# Shaping a minibinder for L-threonylcarbamoyladenylate synthase

The target is L-threonylcarbamoyladenylate synthase from Bacteroidota, an enzyme of tRNA modification. The site is a largely helical surface with acidic, basic and hydrophobic side chains, and the binder has 84 residues.

Target sequence: MASKNKPDQNFIDEINKCITVLENGGVILYPTDTVWGIGCDATNEDAVNKIYQLKKRANTKTMICLVANDFMLEKHVEKVPEVAFDIIDIADKPTTIVYDNPKNIAKNLIAEDKSLAIRVATDKFCQYLISKFKKPIVSTSANLSGDPTAKSFKEISSDILKGVDYAVNLQRNIQKVTPSSIIKLSNDGTVKVIRK

Starting binder: SEAARRRLARLLTDSFLRDMRNGFDESALYTDDPEYRREIREFSRRRRKKRLPKLLAQAKELAARGNSAEFRRYYEELQKYEGQ

The two are predicted to dock like this:
């Protein structure tokens, strides 16, 4: 039998707990390829509103979405510029791309200029979770708006912990400090580096 | 610069060959839905069909320009996937 690095049962159990919460329109606290994130079903407008309220965040300050792969990316952007696939293929760190004209996504995630920030996840937890969920998941840092970004699970405030429906019990002893790069790709061919 | 062009070509070719050897199937293994798996595999095949001619032409050009054994090897490796 060809051996693949299958996740252990504890990992699978944590994924399944998250899936149940997401399917019920709930909010999870979970590890990502950057920092600990607060997330929900990115196609569920009510779930997105719960995150805005939990963070005390104005909905004019939109959040990013994670997708598991470029197949899912294409289902949620009207036209993915070909250069986006090259960037994703060669990126050596987590990279968020702001796309024009997202589709099949909660309306309260779409910026005033009709754009949406999306990252193709590079870590096993998010790839597995999002692939099983088959829909994008919101990702925003696990802090109240205006507070510093938490660098580890221990730094996450009790207000956040009380406000989520489930907090993943993996990677809690690990520092998560890597910010993503951010690039805007406009349909007119404009490329703008927002954050290296 | 020529060094930057060669570096980019190397990165893109290595990424393509890794995908062909390991497969896009890794993310499909995380779903139990056979239709969803089939859709992911078909999407990846279509993307590969679009990428391969560009990579072949690039490797051929860089192999000739400067008589590069590295890019000649890339060209030979990429040719194995022509018609797939």
């Amino acid at each position: 039998m060809a051996s693949k690095n299958k996740p252990d049962q504890n990992f699978i159990d944590e994924i399944n707990k998250c899936i149940t919460v997401l399917e019920n329109g709930g909010v999870i606290l979970y590890p990502t390829d950057t920092v600990w994130g607060i997330g929900c079903d990115a196609t569920n407008e009510d779930a997105v509103n719960k995150i805005y309220q939990l963070k005390k965040r104005a909905n004019t300050k939109t959040m990013i979405c994670l997708v598991a792969n470029d197949f899912m990316l294409e289902k949620h952007v009207e036209k993915v510029p070909e250069v986006a696939f090259d960037i994703i293929d060669i990126a050596d760190k987590p990279t968020t791309i702001v796309y024009d004209n997202p589709k099949n996504i909660a309306k309260n995630l779409i910026a005033e200029d009709k754009s949406l920030a999306i990252r193709v996840a590079t870590d096993k937890f998010c790839q597995y979770l999002i692939s099983k969920f088959k829909k994008p998941i919101v990702s925003t840092s696990a802090n109240l708006s205006g507070d510093p970004t938490a660098k580890s699970f221990k730094e996450i405030s009790s207000d956040i912990l009380k406000g989520v429906d489930y907090a993943v019990n993996l990677q809690r002893n690990i520092q998560k400090v890597t910010p993503s790069s951010i690039i805007k790709l406009s349909n007119d061919g404009t490329v703008k580096v927002i954050r290296k | 610069s020529e060094a930057a062009r060669r570096r980019l070509a190397r990165l893109l070719t290595d990424s393509f060959l890794r995908d062909m050897r390991n497969g896009f199937d890794e993310s499909a293994l995380y779903t139990d839905d056979p239709e969803y798996r089939r859709e992911i595999r078909e999407f990846s095949r279509r993307r590969r069909k679009k990428r391969l001619p560009k990579l072949l032409a690039q490797a051929k050009e860089l192999a000739a320009r400067g008589n590069s054994a590295e890019f000649r090897r890339y060209y030979e490796e990429l040719q194995k996937y022509e018609g797939q």

All structures and outcomes here are computed, and none has been measured. Each variant makes substitutions in the best design so far, initially the starting binder, and is compared with it.

## Variant 1

Binder Ser15 grazes target Asp89, Glu39 packs on target Phe71, and Arg51 forms a salt bridge with Asp89. What do S15R, E39L and R51K do?

Prediction: Computed binding goes down sharply, and no reliable pose emerges. Lysine keeps the charge but lacks arginine's broad hydrogen-bonding group, which may matter at Asp89.

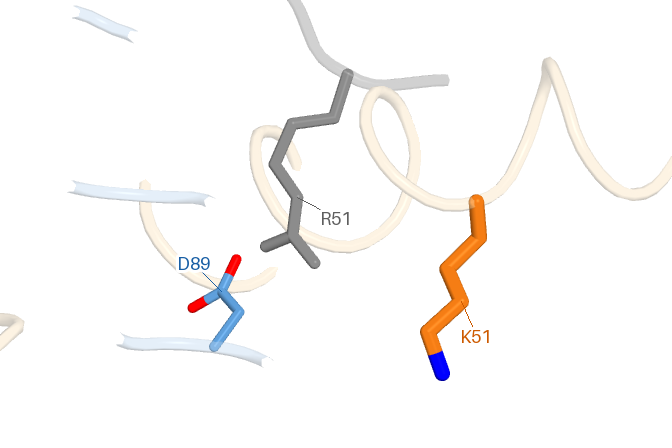
R51K overlaid near target Asp89, with the old side chain gray, the new one orange and target residues blue. In every panel, a dashed line is a polar contact in that particular model; some don't hold up in repeat predictions, and the text doesn't count them.

## Variant 2

Binder Leu11 rests on target Ile90, Ser15 brushes Asp89, and Tyr30 lies against Gln127 and Tyr128. How do L11I, S15N and Y30V fare?

Prediction: The variant is predicted to bind more weakly. Ile11 and Asn15 preserve their contacts, but Val30 only skims its neighbors, probably because it is short. Binder Arg47 also loses its salt bridge to target Asp89.

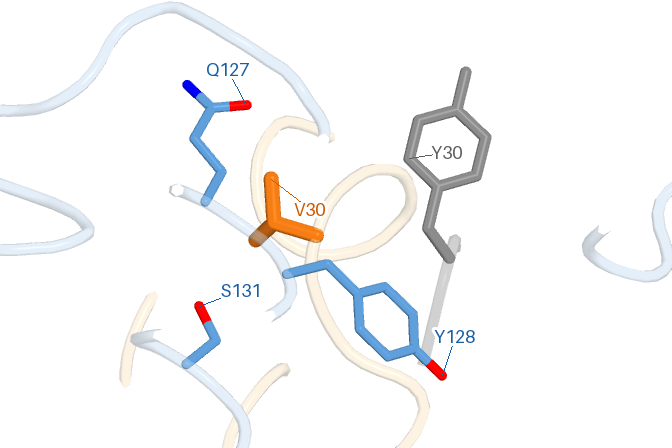
Y30V overlaid beside target Gln127, Tyr128 and Ser131.

## Variant 3

Binder Leu11 contacts target Ile90, Arg18 just reaches Asp89, and Glu39 meets Phe71. What follows from L11F, R18F and E39P?

Prediction: Predicted affinity decreases greatly, leaving the binder's placement uncertain. Proline lacks the backbone hydrogen a helix needs and may distort helix 2, although either phenylalanine could contribute.

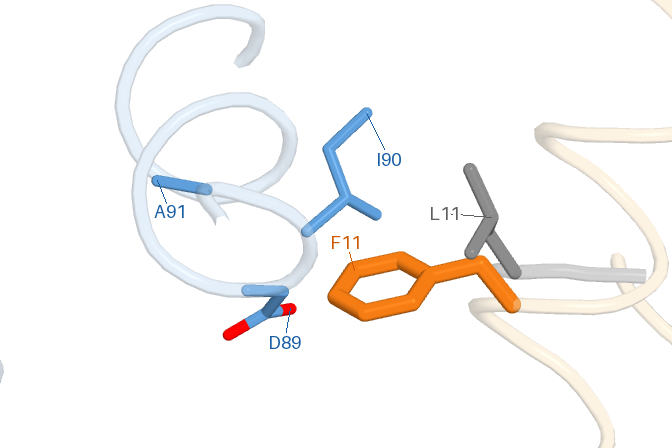
L11F overlaid near target Asp89, Ile90 and Ala91.

## Variant 4

Binder Ser27 hydrogen-bonds to target Asn69, Glu39 leans on Phe71, and Lys50 pairs with Glu82. What is the effect of S27Y, E39F and K50N?

Prediction: By the model, this variant is far less likely to bind. There is no dependable structure to inspect, but giving up the serine's hydrogen bond and the lysine's charge may be costly.

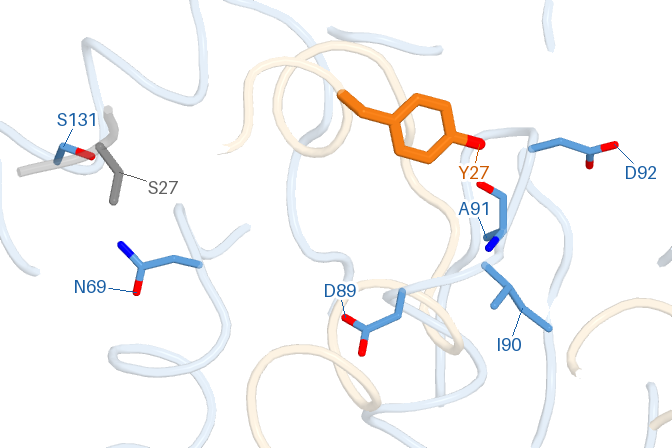
S27Y overlaid, with target residues including Asn69 and Ser131.

## Variant 5

Binder Arg18 grazes target Asp89, Ser27 bonds to Asn69, Leu29 packs on Lys4, and Glu39 on Phe71. How does binding respond to R18Y, S27F, L29M and E39S?

Prediction: Computed binding goes down. Phe27 packs on Asn69 and Ser39 still reaches Phe71, but Tyr18 and Met29 make no lasting contact. Binder Arg47 trades target Asp70 and Asp89 for Glu82, plausibly a poor exchange.

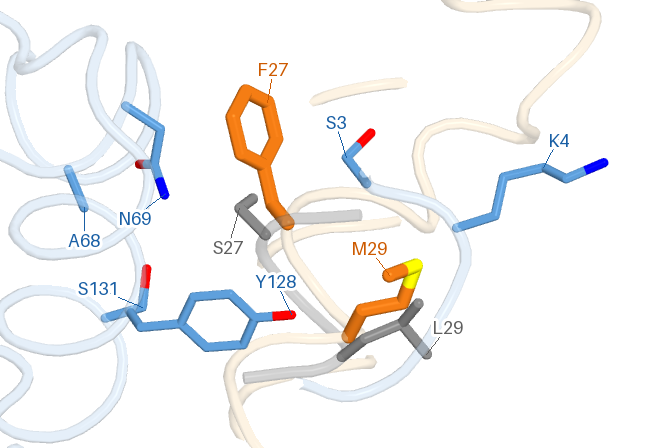
S27F and L29M, with target residues including Lys4, Asn69 and Tyr128.

## Variant 6

Binder Thr31 skims target Ser131 and Lys134. Arg47 packs on Asp70 and Phe85 and bridges Asp70 and Asp89, while Arg51 also pairs with Asp89. What do T31Y, R47K and R51H bring?

Prediction: Predicted affinity decreases. Lys47 keeps the salt bridges without the packing, and His51 loses its bridge. Tyr31 finds no stable partner, and binder Asp33 stops packing on Lys134. Arginine may suit this acidic patch because it combines charge with a flat packing surface.

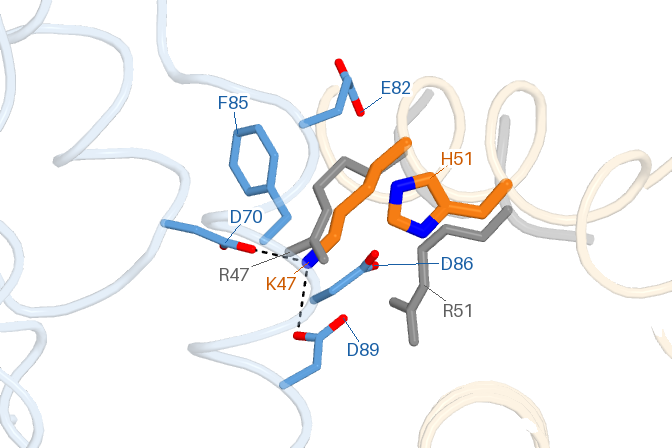
R47K and R51H near target Asp70, Glu82, Phe85, Asp86 and Asp89.

## Variant 7

Binder Thr13, Asp14 and Leu55 have no persistent contact with the target. What happens with T13I, D14Q and L55G?

Prediction: Computed binding is essentially unchanged, and the starting binder remains the best design so far. The new residues also stay off the target, which probably explains the tolerance. Binder Asp25 moves near the like-charged target Asp70.

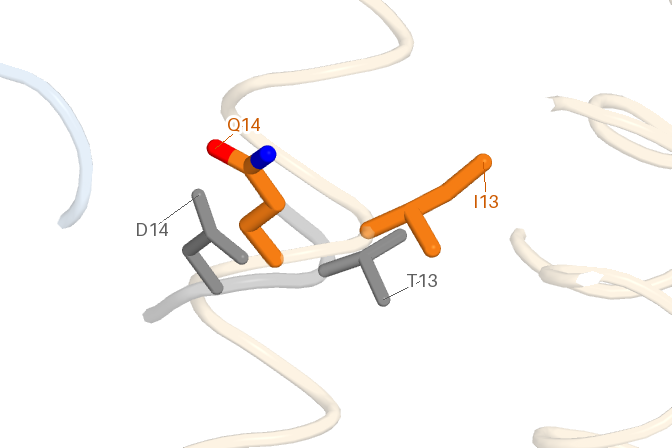
T13I and D14Q, with no target residue close enough to draw.

## Variant 8

Binder Glu26 has no regular partner, Tyr30 packs on target Gln127 and Tyr128, and Phe43 lies against Asp70, Phe71, Glu74 and Phe85. How do E26D, Y30F and F43L compare?

Prediction: The variant is predicted to bind much more weakly and has no convincing pose. Leucine may be unable to cover the surface that the Phe43 ring spans, though that substitution is not tested alone.

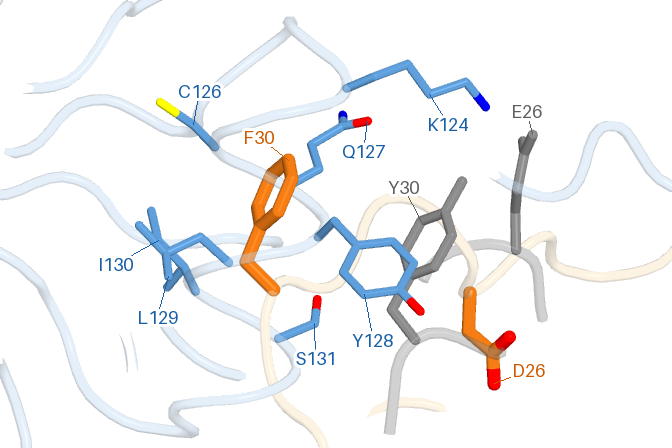
Y30F and E26D overlaid near target residues including Lys124, Gln127 and Tyr128.

## Variant 9

Binder Leu11 and Leu12 share target Ile90, Leu12 also meets Asp86, and Tyr36 packs on Phe71 and Lys134. What comes of L11Y, L12F and Y36L?

Prediction: Predicted affinity decreases steeply, and the model cannot place the binder reliably. The added rings may crowd Ile90, while position 36 gives up an aromatic partner for Phe71.

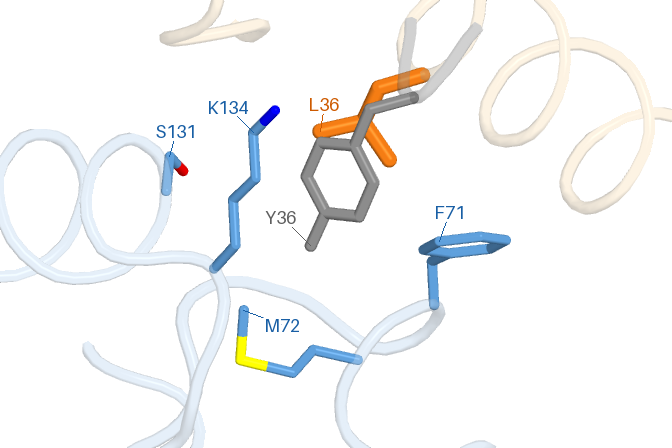
Y36L beside target Phe71, Met72, Ser131 and Lys134.

## Variant 10

Binder Leu12 touches target Asp86 and Ile90, Glu26 is free, and Phe43 covers the patch around Phe71. Where do L12N, E26W and F43I lead?

Prediction: Computed binding goes down a long way, with no settled pose. Polar asparagine seems a poor match for Ile90, and branched isoleucine a poor stand-in for a flat ring.

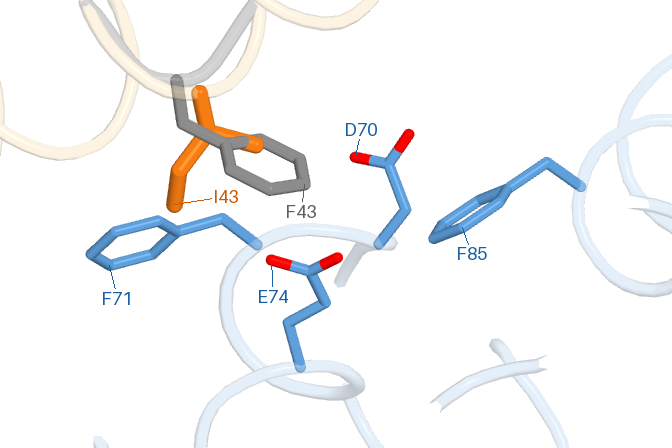
F43I overlaid against target Asp70, Phe71, Glu74 and Phe85.

## Variant 11

Binder Tyr30 rests on target Gln127 and Tyr128, while Ser44 and Pro53 in helix 2 make no sustained contact. What do Y30H, S44A and P53V do?

Prediction: Predicted affinity increases, and this becomes the best design so far. His30 packs on Tyr128, while Ala44 and Val53 stay off the target. The contacts do not explain the gain. Removing proline and adding helix-favoring alanine may steady helix 2.

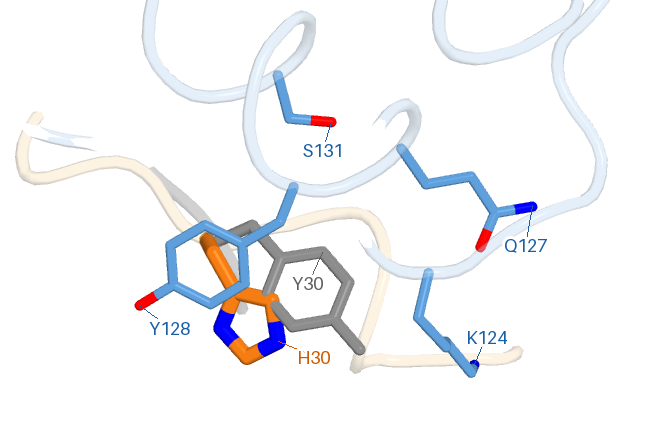
Y30H beside target Lys124, Gln127, Tyr128 and Ser131.

## Variant 12

Binder Thr31 lightly touches target Ser131 and Lys134, whereas Thr13, Leu55 and Gln58 lack steady partners. How do T13I, T31L, L55A and Q58L fare?

Prediction: The variant is predicted to bind more tightly, and all four substitutions carry forward. Only Leu31 engages the target, packing on Ser131 and Lys132, and binder Arg51 now also packs on Asp89. Leucine may fit against the hydrocarbon stem of Lys132, though its share of the gain is unknown.

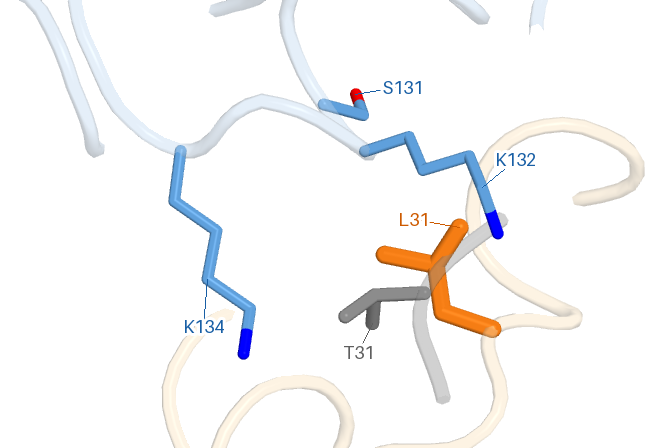
T31L beside target Ser131, Lys132 and Lys134.

## Variant 13

Binder Leu11 meets target Ile90 and Glu39 meets Phe71. Arg47 bridges Asp70 and Asp89 and packs on Phe85, while Arg51 holds Asp89. What follows from L11F, E39D, R47S and R51K?

Prediction: Binding is much less likely, by the model, and no trustworthy complex forms. Short, neutral serine cannot replace the Arg47 salt bridges, a likely part of the loss.

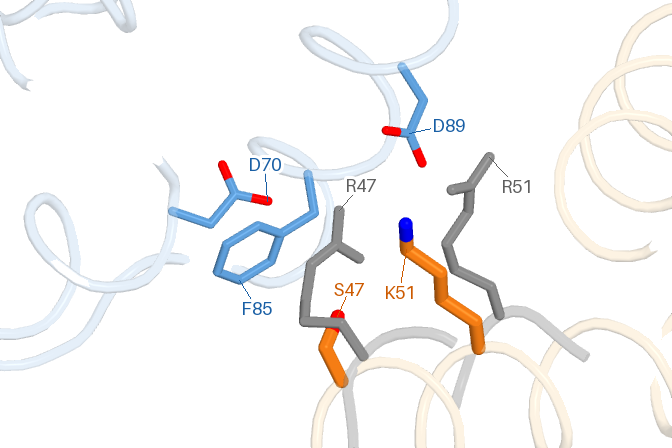
R51K and R47S near target Asp70, Phe85 and Asp89.

## Variant 14

Binder Asp25 now pairs with target Lys124, Ser27 brushes Asn5 and Tyr128, and Leu31 packs on Ser131 and Lys132. What is the effect of D25A, S27T and L31I?

Prediction: Predicted affinity holds about level, and variant 12 stays the best design so far. Ala25 loses the salt bridge, Thr27 packs on Gln127, and Ile31 keeps only Ser131. These loop contacts may be dispensable, or the changes may offset one another.

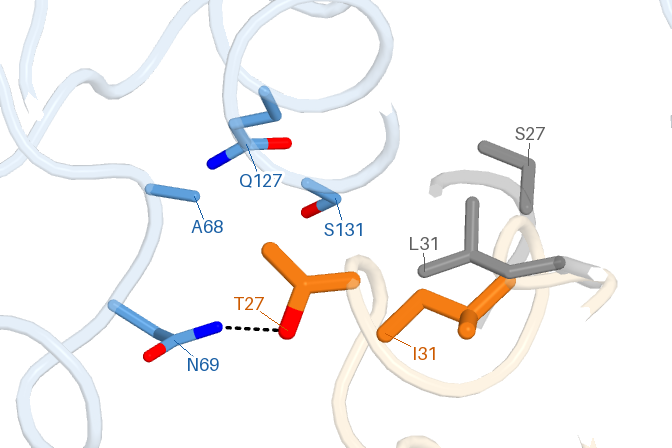
S27T and L31I overlaid near target Ala68, Asn69, Gln127 and Ser131.

## Variant 15

Binder Leu8 grazes target Ile90, Leu12 packs on Asp86 and Ile90, Ile40 sits on Phe71, and Arg47 links Asp70, Phe85 and Asp89. What happens with L8V, L12P, I40R and R47K?

Prediction: Computed binding goes down heavily, and the pose is unresolved. Proline may disrupt helix 1, and Arg40 puts a charge where a hydrophobic contact was.

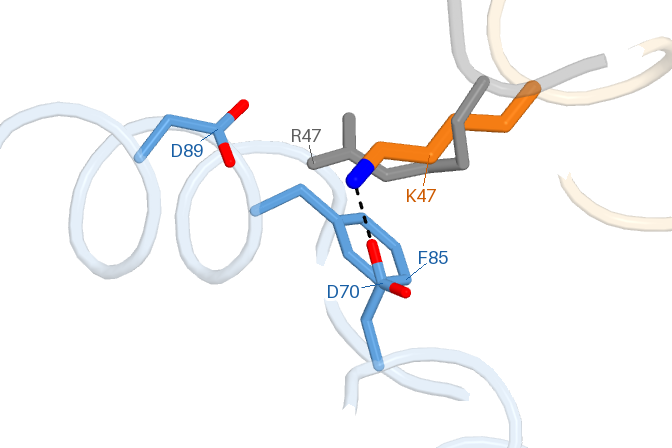
R47K near target Asp70, Phe85 and Asp89.

## Variant 16

Binder Leu11 contacts target Ile90, Glu39 contacts Phe71, Phe43 covers Asp70, Phe71 and Glu74, and Arg51 pairs with Asp89. How does binding respond to L11M, E39T, F43Q and R51Y?

Prediction: Much weaker binding is predicted, without a credible pose. Losing both the ring at 43 and the charge at 51 probably loosens helix 2 from the target.

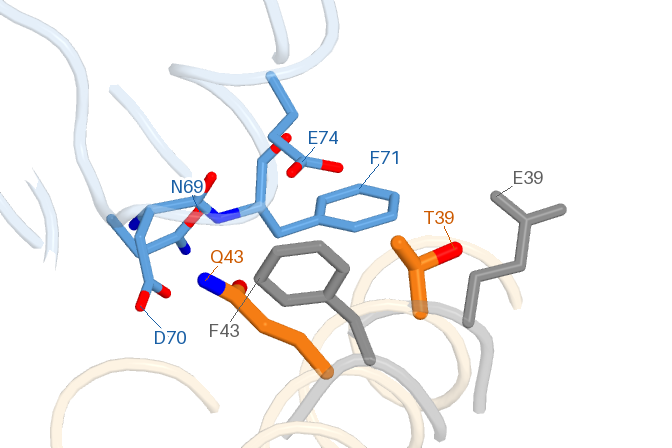
F43Q and E39T overlaid near target Asn69, Asp70, Phe71 and Glu74.

## Variant 17

Binder Tyr36, Ile40 and Phe43 surround target Phe71, and Lys54 forms a salt bridge with Asp86. What do Y36M, I40L, F43R and K54M bring?

Prediction: Predicted affinity decreases drastically, and the binder has no clear placement. Reshaping the cluster around Phe71 may cost more than Arg43 could recover from nearby acids, and Met54 cannot form a salt bridge.

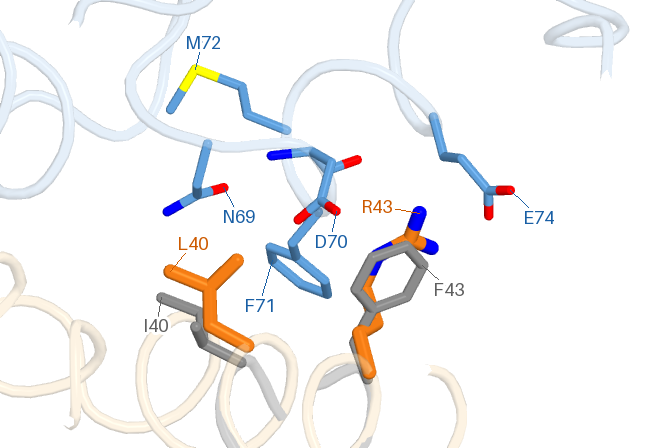
F43R and I40L overlaid near target residues including Asp70, Phe71 and Glu74.

## Variant 18

Binder Leu11 and Ser15 pack on target Ile90, and Ser15 hydrogen-bonds to the Asp89 backbone. Glu39 touches Phe71, and Arg47 bridges Asp70 and Asp89. What comes of L11A, S15L, E39S and R47E?

Prediction: The model finds this variant far less likely to bind and gives no firm pose. Glu47 would face like charges, Ala11 offers less packing surface, and Leu15 has no hydroxyl for the hydrogen bond.

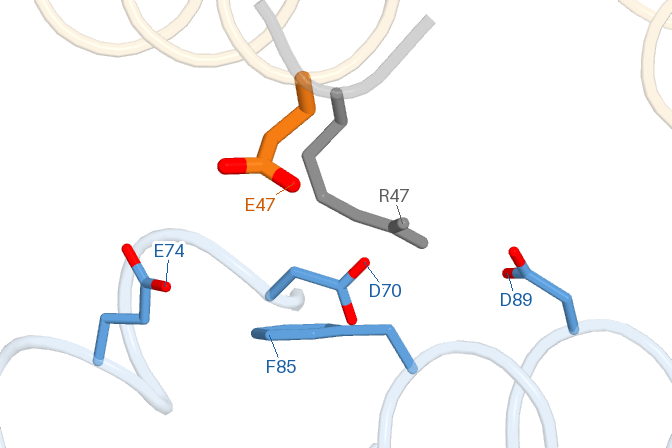
R47E near target Asp70, Glu74, Phe85 and Asp89.

## What this target wants from a binder

The best design overall is variant 12, predicted to bind far more tightly than the starting binder and with a confidently modelled interface. It carries T13I, Y30H, T31L, S44A, P53V, L55A and Q58L.

Final binder: SEAARRRLARLLIDSFLRDMRNGFDESALHLDDPEYRREIREFARRRRKKRLVKALALAKELAARGNSAEFRRYYEELQKYEGQ

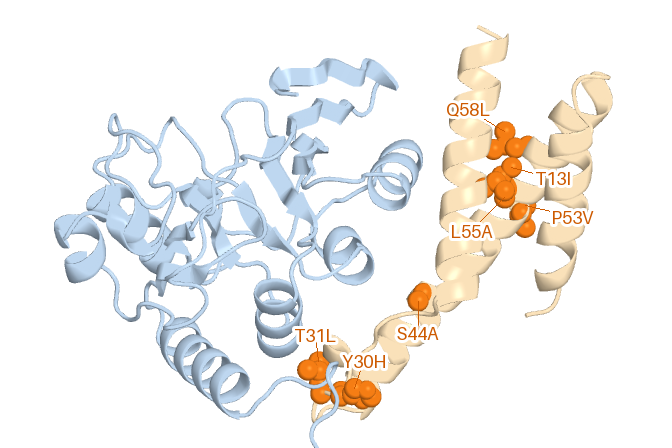
The final complex, with the target pale blue, the binder pale orange and side chains that differ from the start as orange spheres.

Substitutions always come in groups, so preferences at single positions are inferences. The predictions favor hydrophobic packing around target Phe71, with aromatic binder Tyr36 and Phe43, aliphatic Ile40, and Glu39 alongside. At target Ile90 they favor binder Leu11 and Leu12, with small, polar Ser15 bonding to the neighboring backbone.

The target's acidic patch appears to want long, positive side chains: binder Arg47 for Asp70 and Asp89, Arg51 for Asp89, and Lys54 for Asp86. In the binder's loop, Asp33 complements target Lys134, and a medium-sized aliphatic residue at 31, leucine or isoleucine, suits the surface at Ser131.

The predictions argue against proline in the binder's helices, replacing the rings at 36 and 43, adding rings at 11 and 12, and shortening or reversing the charge of Arg47 or replacing Arg51. Binder positions 13, 14 and 55, which make no steady target contact, appear to leave more freedom.